Variants of a nanobody against the putative sulfurtransferase TusA

The target is the bacterial putative sulfurtransferase TusA.

Target sequence: MTVRPDAELDLRGVSCPFNFVKTKLKLDTMEEGEVLAILLDDGEPIRNVPQSLRNEGHTIVSQEQTEQMHRVVIRKGGDD

Starting nanobody, numbered sequentially along the chain: QWQLVESGGGLVQAGGSLRLSCTASGFPIRRVNIGWYRQTAGNEREWVAFIFTDGTTLYADSVKGRFTISRDNAKNTVYLQMNSLKPEDTAVYYCAAGFLINDELSAYWGQGTPVTVSS

Folding the sequences together gives this model.
Amino acid sequence: MTVRPDAELDLRGVSCPFNFVKTKLKLDTMEEGEVLAILLDDGEPIRNVPQSLRNEGHTIVSQEQTEQMHRVVIRKGGDD
Amino acid sequence: QWQLVESGGGLVQAGGSLRLSCTASGFPIRRVNIGWYRQTAGNEREWVAFIFTDGTTLYADSVKGRFTISRDNAKNTVYLQMNSLKPEDTAVYYCAAGFLINDELSAYWGQGTPVTVSS
């Protein structure tokens, strides 16, 4: 079952923490419950960014890996 | 006209403290995300700390536990409190307003304030 994202960000080549910074700035333009898809490099980005997003109250809907790239789908949580 | 002006830099002995200020004029600082960066001669600017409009903070590993970023909206100012300073903290420190333009991270920079930490 594929969730259709409301927005997408390609963060391949973006180092930590700027991949998280860009994701957070993008989510700030979105409404609670909306879905963002991001592309992350293998290694430090996929180890850190999804956990940081969960810590902020967002939900990781899915995470798919193709070779050295990860597609992570996030549903924006409430941040009140 | 929009300006970010850093102040509070200077010469301090290792182990000492400084508080840098980043004061905005022409816009309310509460509506922008602010980062502190530093630069030594011959190197690219290094990210140090970030504060988001919701108050979330991030720190580079090299300063975590020693530096604290904060915001005083009434004074239109973001601070960087630097404790337990080391000679390797010597740099020109810049504040910058960070935002997205067409999904790219962009920054509006201040002019910088030099910090020298002597041994």

All structures and effects on binding described here are computed predictions, not measurements.

Mutant 1. Thr56Leu changes a residue in the binder's CDR2 loop that only grazes target Lys24 and Glu56. The predicted verdict is strongly stabilizing for binding, and this mutant becomes the current lead. Leu56 rests against target Phe20 and Lys24. Its longer, nonpolar side chain probably reaches a surface that threonine leaves uncovered, formed by the aromatic ring and the hydrocarbon stem of the lysine.

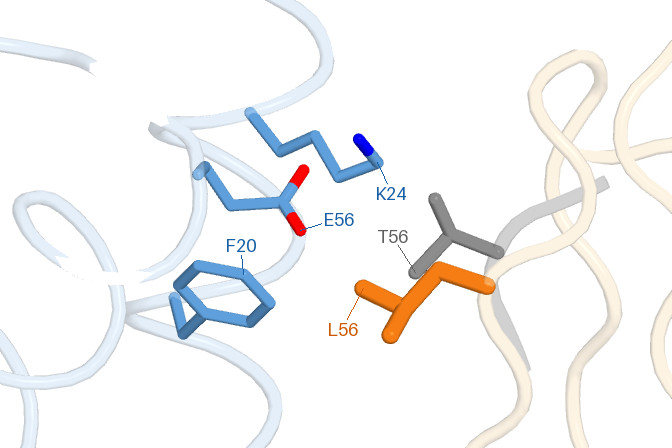
Thr56Leu beside target Phe20, Lys24 and Glu56, with the old side chain in gray, the new one in orange and target residues in blue. These views use one predicted model apiece and draw its polar contacts as dashes; the text goes by what most predictions agree on, which may be fewer bonds.

Mutant 2. Phe50Trp enlarges a CDR2 ring that lies against target Phe18 and Val21. The prediction reads as a loss for binding, so Phe50 stays. Tryptophan keeps the contact with Val21 but gives up Phe18, while binder Leu58 picks up target Pro17. The larger indole ring seems to fit this helical surface less well than a phenyl ring.

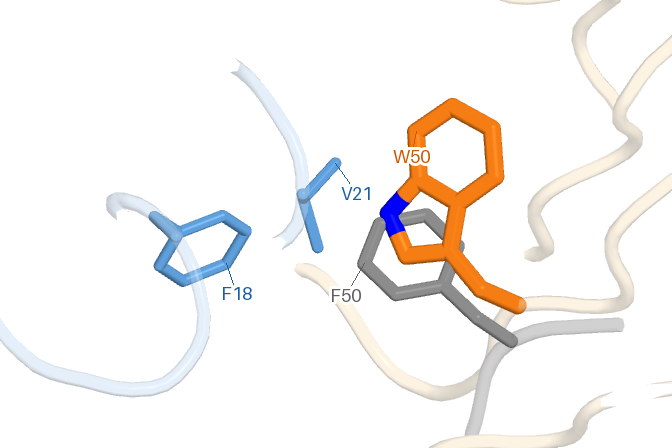
Phe50Trp with target Phe18 and Val21.

Mutant 3. Glu104Asp shortens a CDR3 side chain that forms a salt bridge with target Lys22. Predicted affinity decreases sharply relative to the current lead, and the mutation is dropped. Asp104 makes no lasting contact with the target. The charge is unchanged, so the likely difficulty is that a carboxylate held one methylene closer to the backbone reaches the lysine less easily.

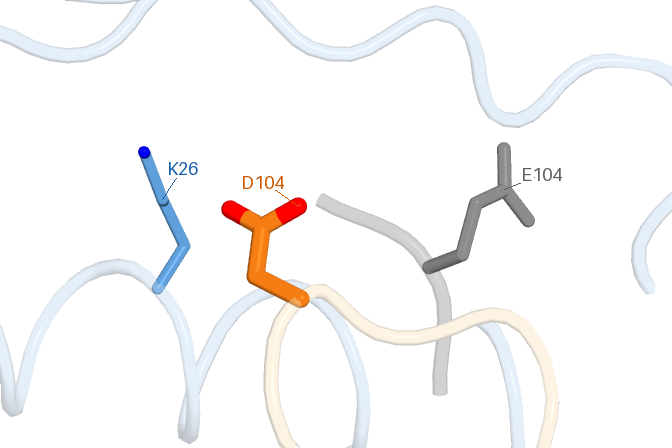
Glu104Asp near target Lys26, with the old binder superimposed on the new pose.

Mutant 4. Asp54Glu + Glu104Asp alters two acidic binder residues. Asp54 in CDR2 pairs with target Lys24 and lies near the like charge of target Glu56, while Glu104 pairs with target Lys22. The computed verdict is strongly destabilizing for binding, and the current lead stands. Both salt bridges persist in this model, but Glu54 lies near target Asp28 as well as Glu56. Added repulsion may contribute, although Glu104Asp causes a large loss even alone.

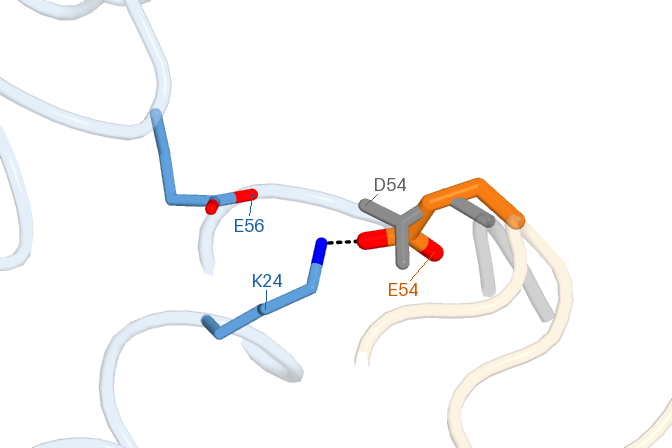
Asp54Glu with target Lys24 and Glu56.

Mutant 5. Leu56Arg + Leu105Lys replaces two binder leucines with positive residues. Leu56 covers target Phe20 and Lys24, and Leu105 in CDR3 brushes target Phe18, Lys22 and Leu25. The pair amounts to a large predicted loss for binding and is not kept. The mutant cannot be placed reliably on the target. Positive charges plausibly suit neither the nonpolar patch nor its lysines, but the two effects cannot be separated.

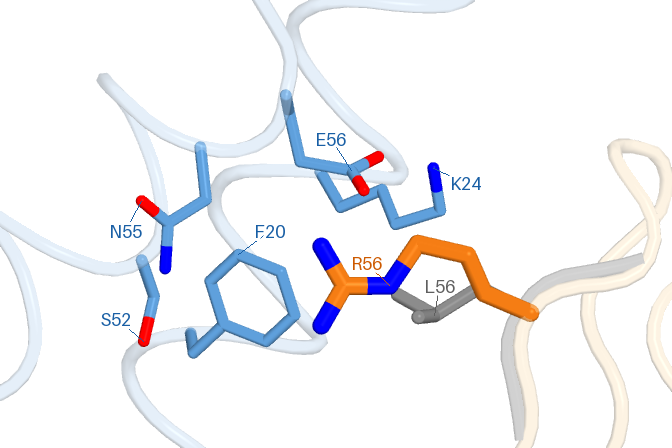
Leu56Arg, overlaid on the earlier design's pose, with target Phe20, Lys24, Ser52, Asn55 and Glu56.

Mutant 6. Asp103Gly removes a CDR3 side chain that contacts target Leu9 and Lys26 and forms a salt bridge with the latter. Asp103 also has a backbone hydrogen bond to target Lys22. Modelled affinity falls far below that of the current lead, which keeps Asp103. Glycine retains only a glancing contact with Leu9, though binder Asn33 now settles against target Leu25. Lost polar anchoring and a more flexible loop are both likely costs.

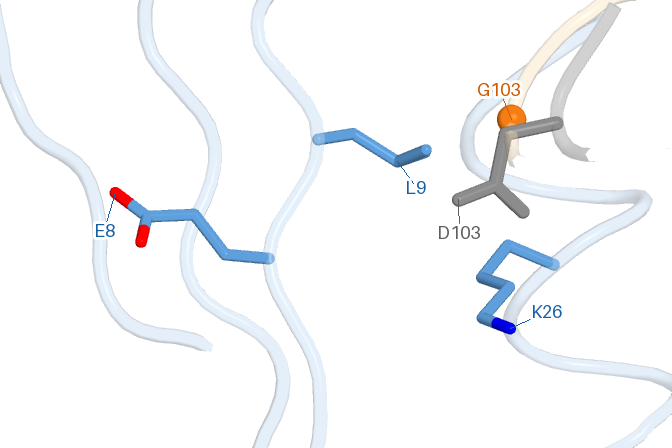
Asp103Gly with target Glu8, Leu9 and Lys26.

Mutant 7. Leu100Glu puts a negative charge at a CDR3 position nestled among target Lys22, Leu25 and Lys26. The change is predicted to be strongly destabilizing for binding, and Leu100 is retained. No dependable binding geometry emerges. Although two lysines might seem to invite an acid, this position probably faces their hydrocarbon stems and Leu25, where a carboxylate would be costly to bury.

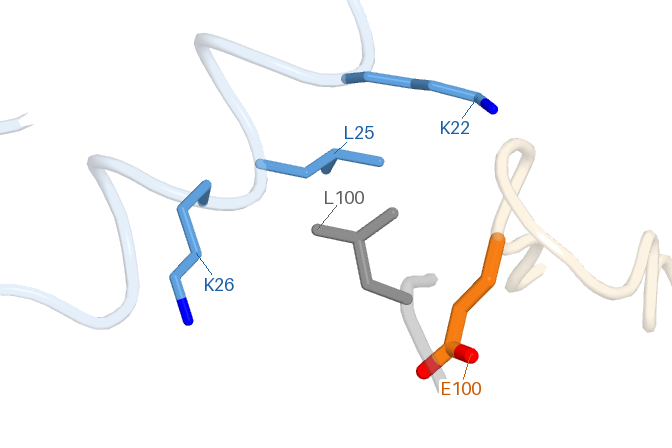
Leu100Glu with target Lys22, Leu25 and Lys26.

Mutant 8. Phe52Leu replaces a CDR2 ring that spans target Val21, Lys24 and Leu25. As modelled, this is a large loss for binding, so the ring stays. Leu52 reaches only Lys24, and binder Leu58 loses its contact with target Phe20. Nonpolar character alone appears insufficient here, with the breadth of the ring needed to cover the helix.

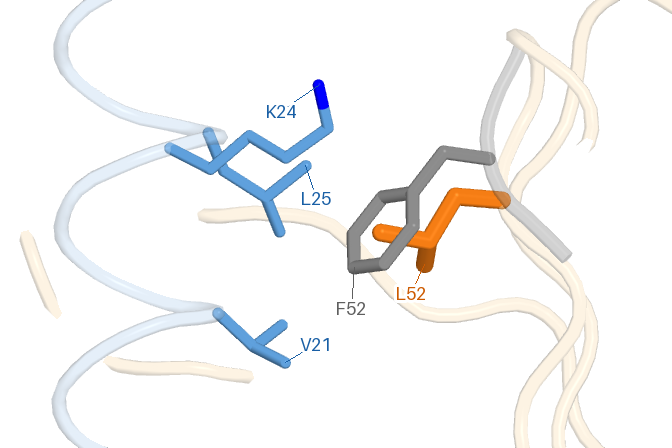
Phe52Leu with target Val21, Lys24 and Leu25.

Mutant 9. Arg31Asn removes a positive charge from a CDR1 position that has no consistent contact with the target. Predicted affinity is maintained at about the same level, and the current lead remains, with Arg31. Asn31 does not engage the target either, which probably explains why the exchange matters so little.

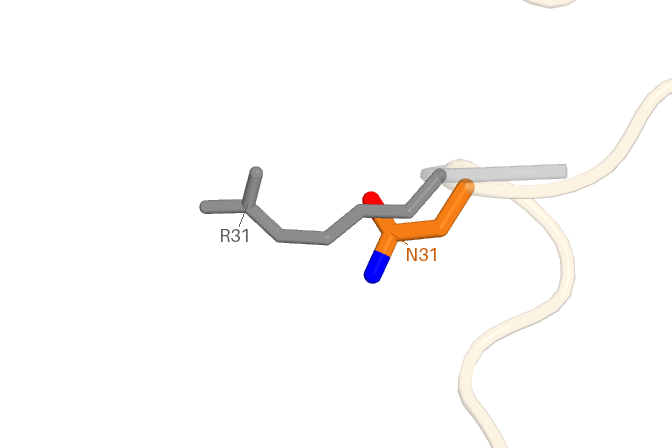
Arg31Asn, with no target residue near enough to be drawn.

Mutant 10. Asn33Phe + Leu105Trp introduces two aromatic side chains. Asn33 in CDR1 only skims target Leu25, and Leu105 lightly touches target Phe18, Lys22 and Leu25. The computed verdict is stabilizing for binding, and both mutations join Leu56 in the current lead. Each new ring lies against target Val21 and Leu25, while binder Phe52 loses Leu25 and binder Glu104 loses its salt bridge to Lys22. Better nonpolar coverage seems to outweigh those losses, but this mutant alone cannot show which ring is responsible.

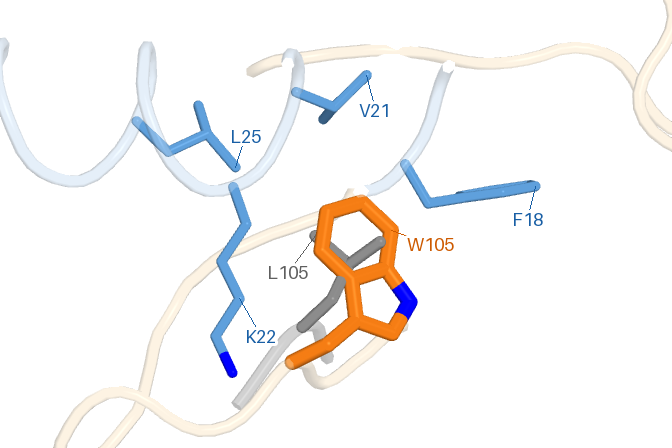
Leu105Trp with target Phe18, Val21, Lys22 and Leu25.

Mutant 11. Phe33Asn takes away the CDR1 ring that covers target Val21 and Leu25, leaving binder Trp105 in place. The result is a large predicted loss for binding, so Phe33 is kept. Asn33 makes only faint contact with Leu25, and binder Phe50 loses target Phe18. This reversal isolates position 33 and suggests that its ring both fills space against the helix and supports neighboring contacts.

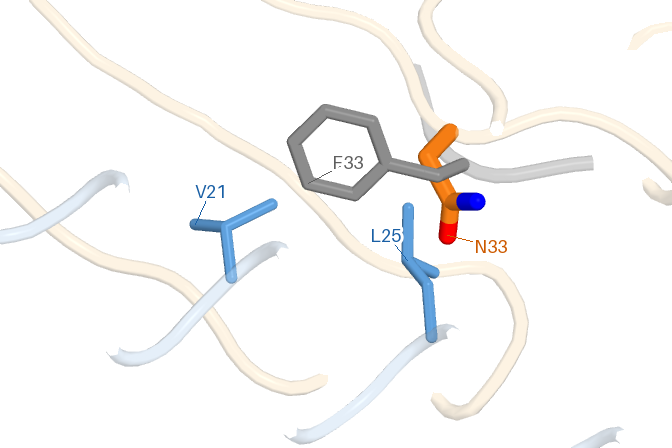
Phe33Asn with target Val21 and Leu25.

Mutant 12. Asp54Met + Phe99Val changes the binder acid that pairs with target Lys24 near target Glu56, along with a CDR3 ring that grazes target Leu25. Expected affinity decreases steeply against the current lead, and neither mutation is kept. The model finds no convincing arrangement of the complex. Losing the salt bridge may cost more than is gained by relieving repulsion, or Phe99 may support its loop, and the pair leaves this unresolved.

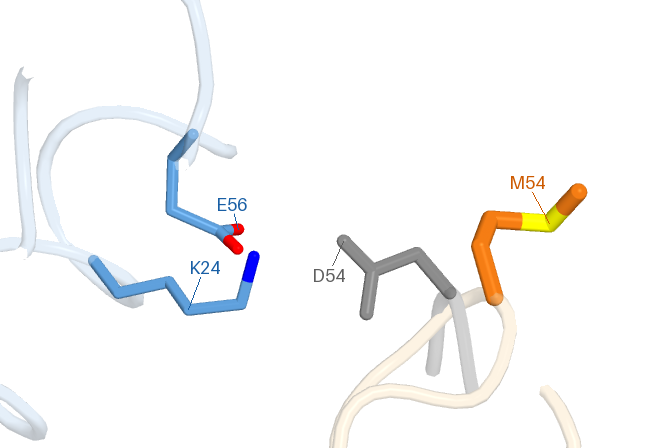
Asp54Met, overlaid on the earlier design's pose, with target Lys24 and Glu56.

Mutant 13. Thr53Ile + Leu56Thr makes two changes in CDR2, where Thr53 just reaches target Asp28 and Leu56 rests on target Phe20 and Lys24. The predicted verdict is strongly destabilizing for binding, and the current lead is unchanged. The binder's placement is too uncertain to assign contacts. Undoing the favorable mutation of mutant 1 could account for the loss, so the effect of Ile53 remains unknown.

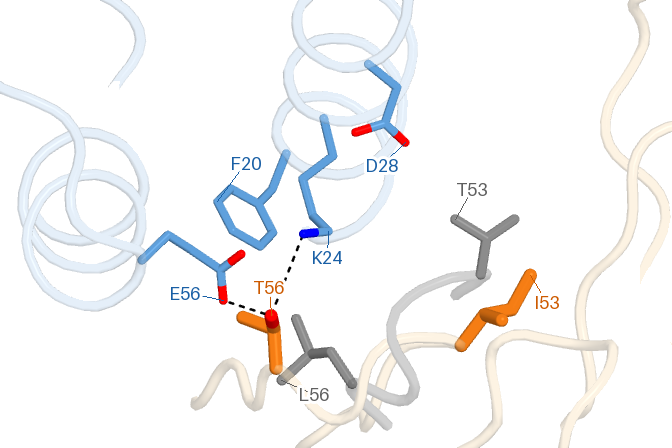
Thr53Ile + Leu56Thr with target Phe20, Lys24, Asp28 and Glu56.

Mutant 14. Leu56Phe + Gly98Ile adds bulk at two binder positions. Leu56 contacts target Phe20 and Lys24, and Gly98 in CDR3 scarcely meets target Leu25. The calculation shows a large loss for binding, and both mutations are set aside. Phe56 keeps only Phe20, and Ile98 still hardly touches Leu25. Binder Leu58 loses Phe20, while binder Trp105 gains target Lys22. The new ring may crowd Leu58, or isoleucine may strain a backbone suited to glycine.

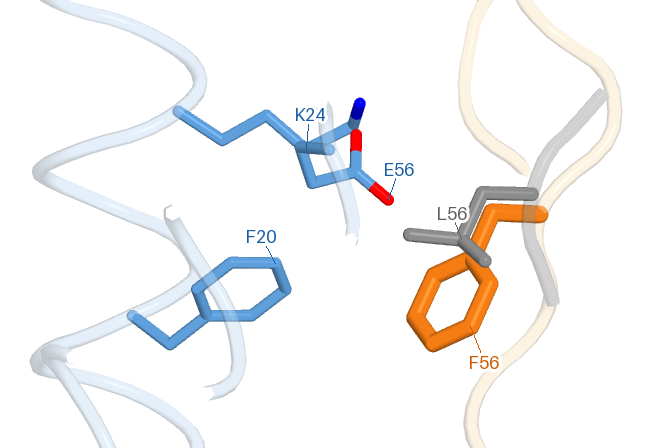
Leu56Phe with target Phe20, Lys24 and Glu56.

Mutant 15. Leu56Ile exchanges the binder leucine lying on target Phe20 and Lys24 for its isomer. Predicted affinity drops greatly relative to the current lead, so leucine stays. There is no trustworthy pose, and hence no contacts to explain the result. Since size and hydrophobicity hardly change, shape is the likely cause: isoleucine, like threonine, branches next to the backbone, whereas leucine branches one carbon farther out.

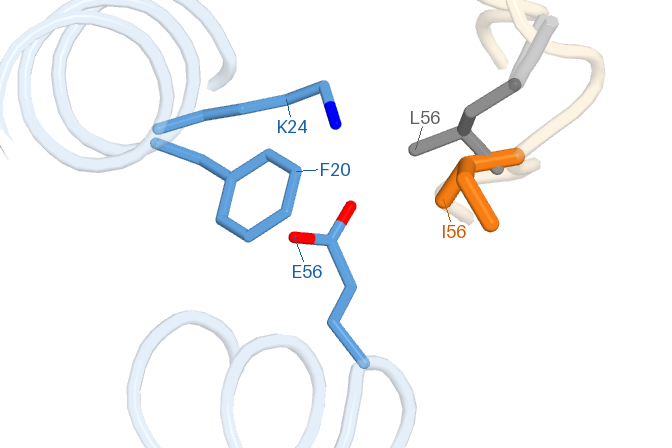
Leu56Ile with target Phe20, Lys24 and Glu56.

Mutant 16. Trp105Leu restores the starting CDR3 residue where tryptophan contacts target Val21 and Leu25. The change is computed to be stabilizing for binding, and this mutant becomes the current lead. Leu105 sits against target Phe18 and Val21, and binder Glu104 regains its salt bridge with target Lys22. Binder Asp103 loses its packing against target Lys26 but keeps the charge pairing. The smaller residue probably fits better alongside Phe33, and the gain in mutant 10 can now be credited to Asn33Phe.

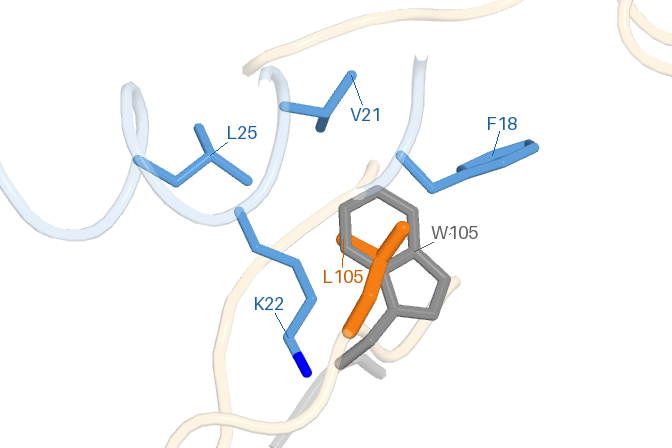
Trp105Leu with target Phe18, Val21, Lys22 and Leu25.

Mutant 17. Phe52Tyr + Asp54Asn adds a hydroxyl to one CDR2 residue and neutralizes another. Phe52 now contacts target Phe20, Val21 and Lys24, and Asp54 pairs with that lysine near target Glu56. Together they are a large predicted loss for binding and are not carried forward. The complex has no well-defined pose. Burying a hydroxyl and removing a salt bridge are both plausible penalties, but neither is tested alone.

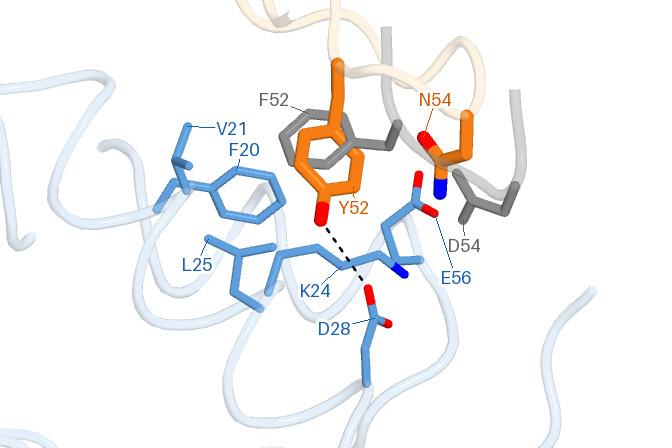
Phe52Tyr + Asp54Asn with target Phe20, Val21, Lys24, Leu25, Asp28 and Glu56.

Mutant 18. Leu56His places a polar ring where the binder's leucine covers target Phe20 and Lys24. Modelled affinity decreases, and the current lead keeps Leu56. Histidine holds on to Phe20 and forms a hydrogen bond with target Glu56, but no longer lies against Lys24. The new bond apparently does not repay the lost nonpolar contact.

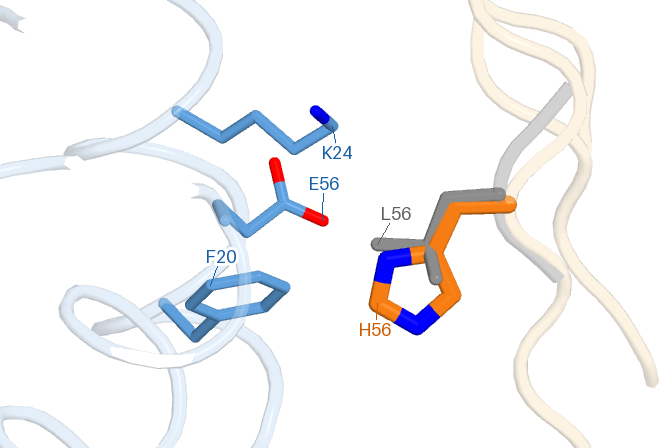
Leu56His with target Phe20, Lys24 and Glu56.

The best design in the series is mutant 16, which differs from the start by Asn33Phe + Thr56Leu. It is predicted to bind far better than the starting nanobody, and its interface is modelled with confidence.

Final sequence: QWQLVESGGGLVQAGGSLRLSCTASGFPIRRVFIGWYRQTAGNEREWVAFIFTDGLTLYADSVKGRFTISRDNAKNTVYLQMNSLKPEDTAVYYCAAGFLINDELSAYWGQGTPVTVSS

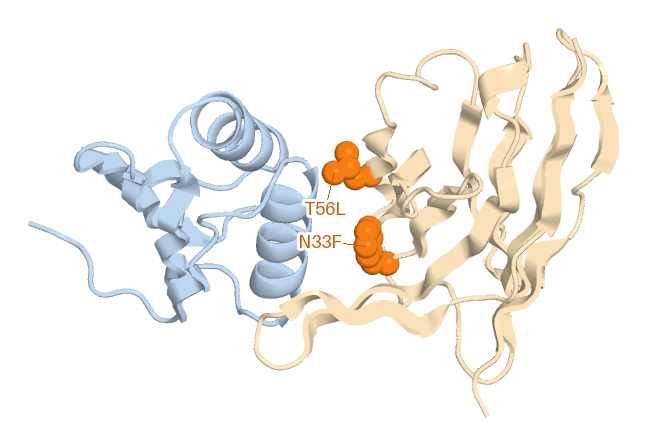
The final complex, with the target in pale blue, the binder in pale orange and the side chains that differ from the start as orange spheres.

The predictions favor a binder that covers the helical patch of target Pro17, Phe18, Phe20, Val21 and Leu25 with closely fitted nonpolar side chains. Phenylalanines at binder positions 33, 50 and 52 surround target Val21, while framework Trp47 covers target Pro17 and Phe18. Leucine is preferred at binder position 56, against target Phe20 and Lys24, at 100, among target Lys22, Leu25 and Lys26, and at 105, against target Phe18 and Val21. Binder Leu58 adds contact with Phe20.

Around this patch, the predictions favor acids matched to the target's lysines: binder Asp54 with Lys24, Asp103 with Lys26 and Glu104 with Lys22. They argue against removing the side chain at binder position 103, shortening it at 104, or placing charge at the leucine positions, most clearly 100. They also disfavor tryptophan at 50 or 105, leucine at 52, and threonine, isoleucine or histidine at 56. On this surface, side-chain shape and reach appear to matter as much as chemical class.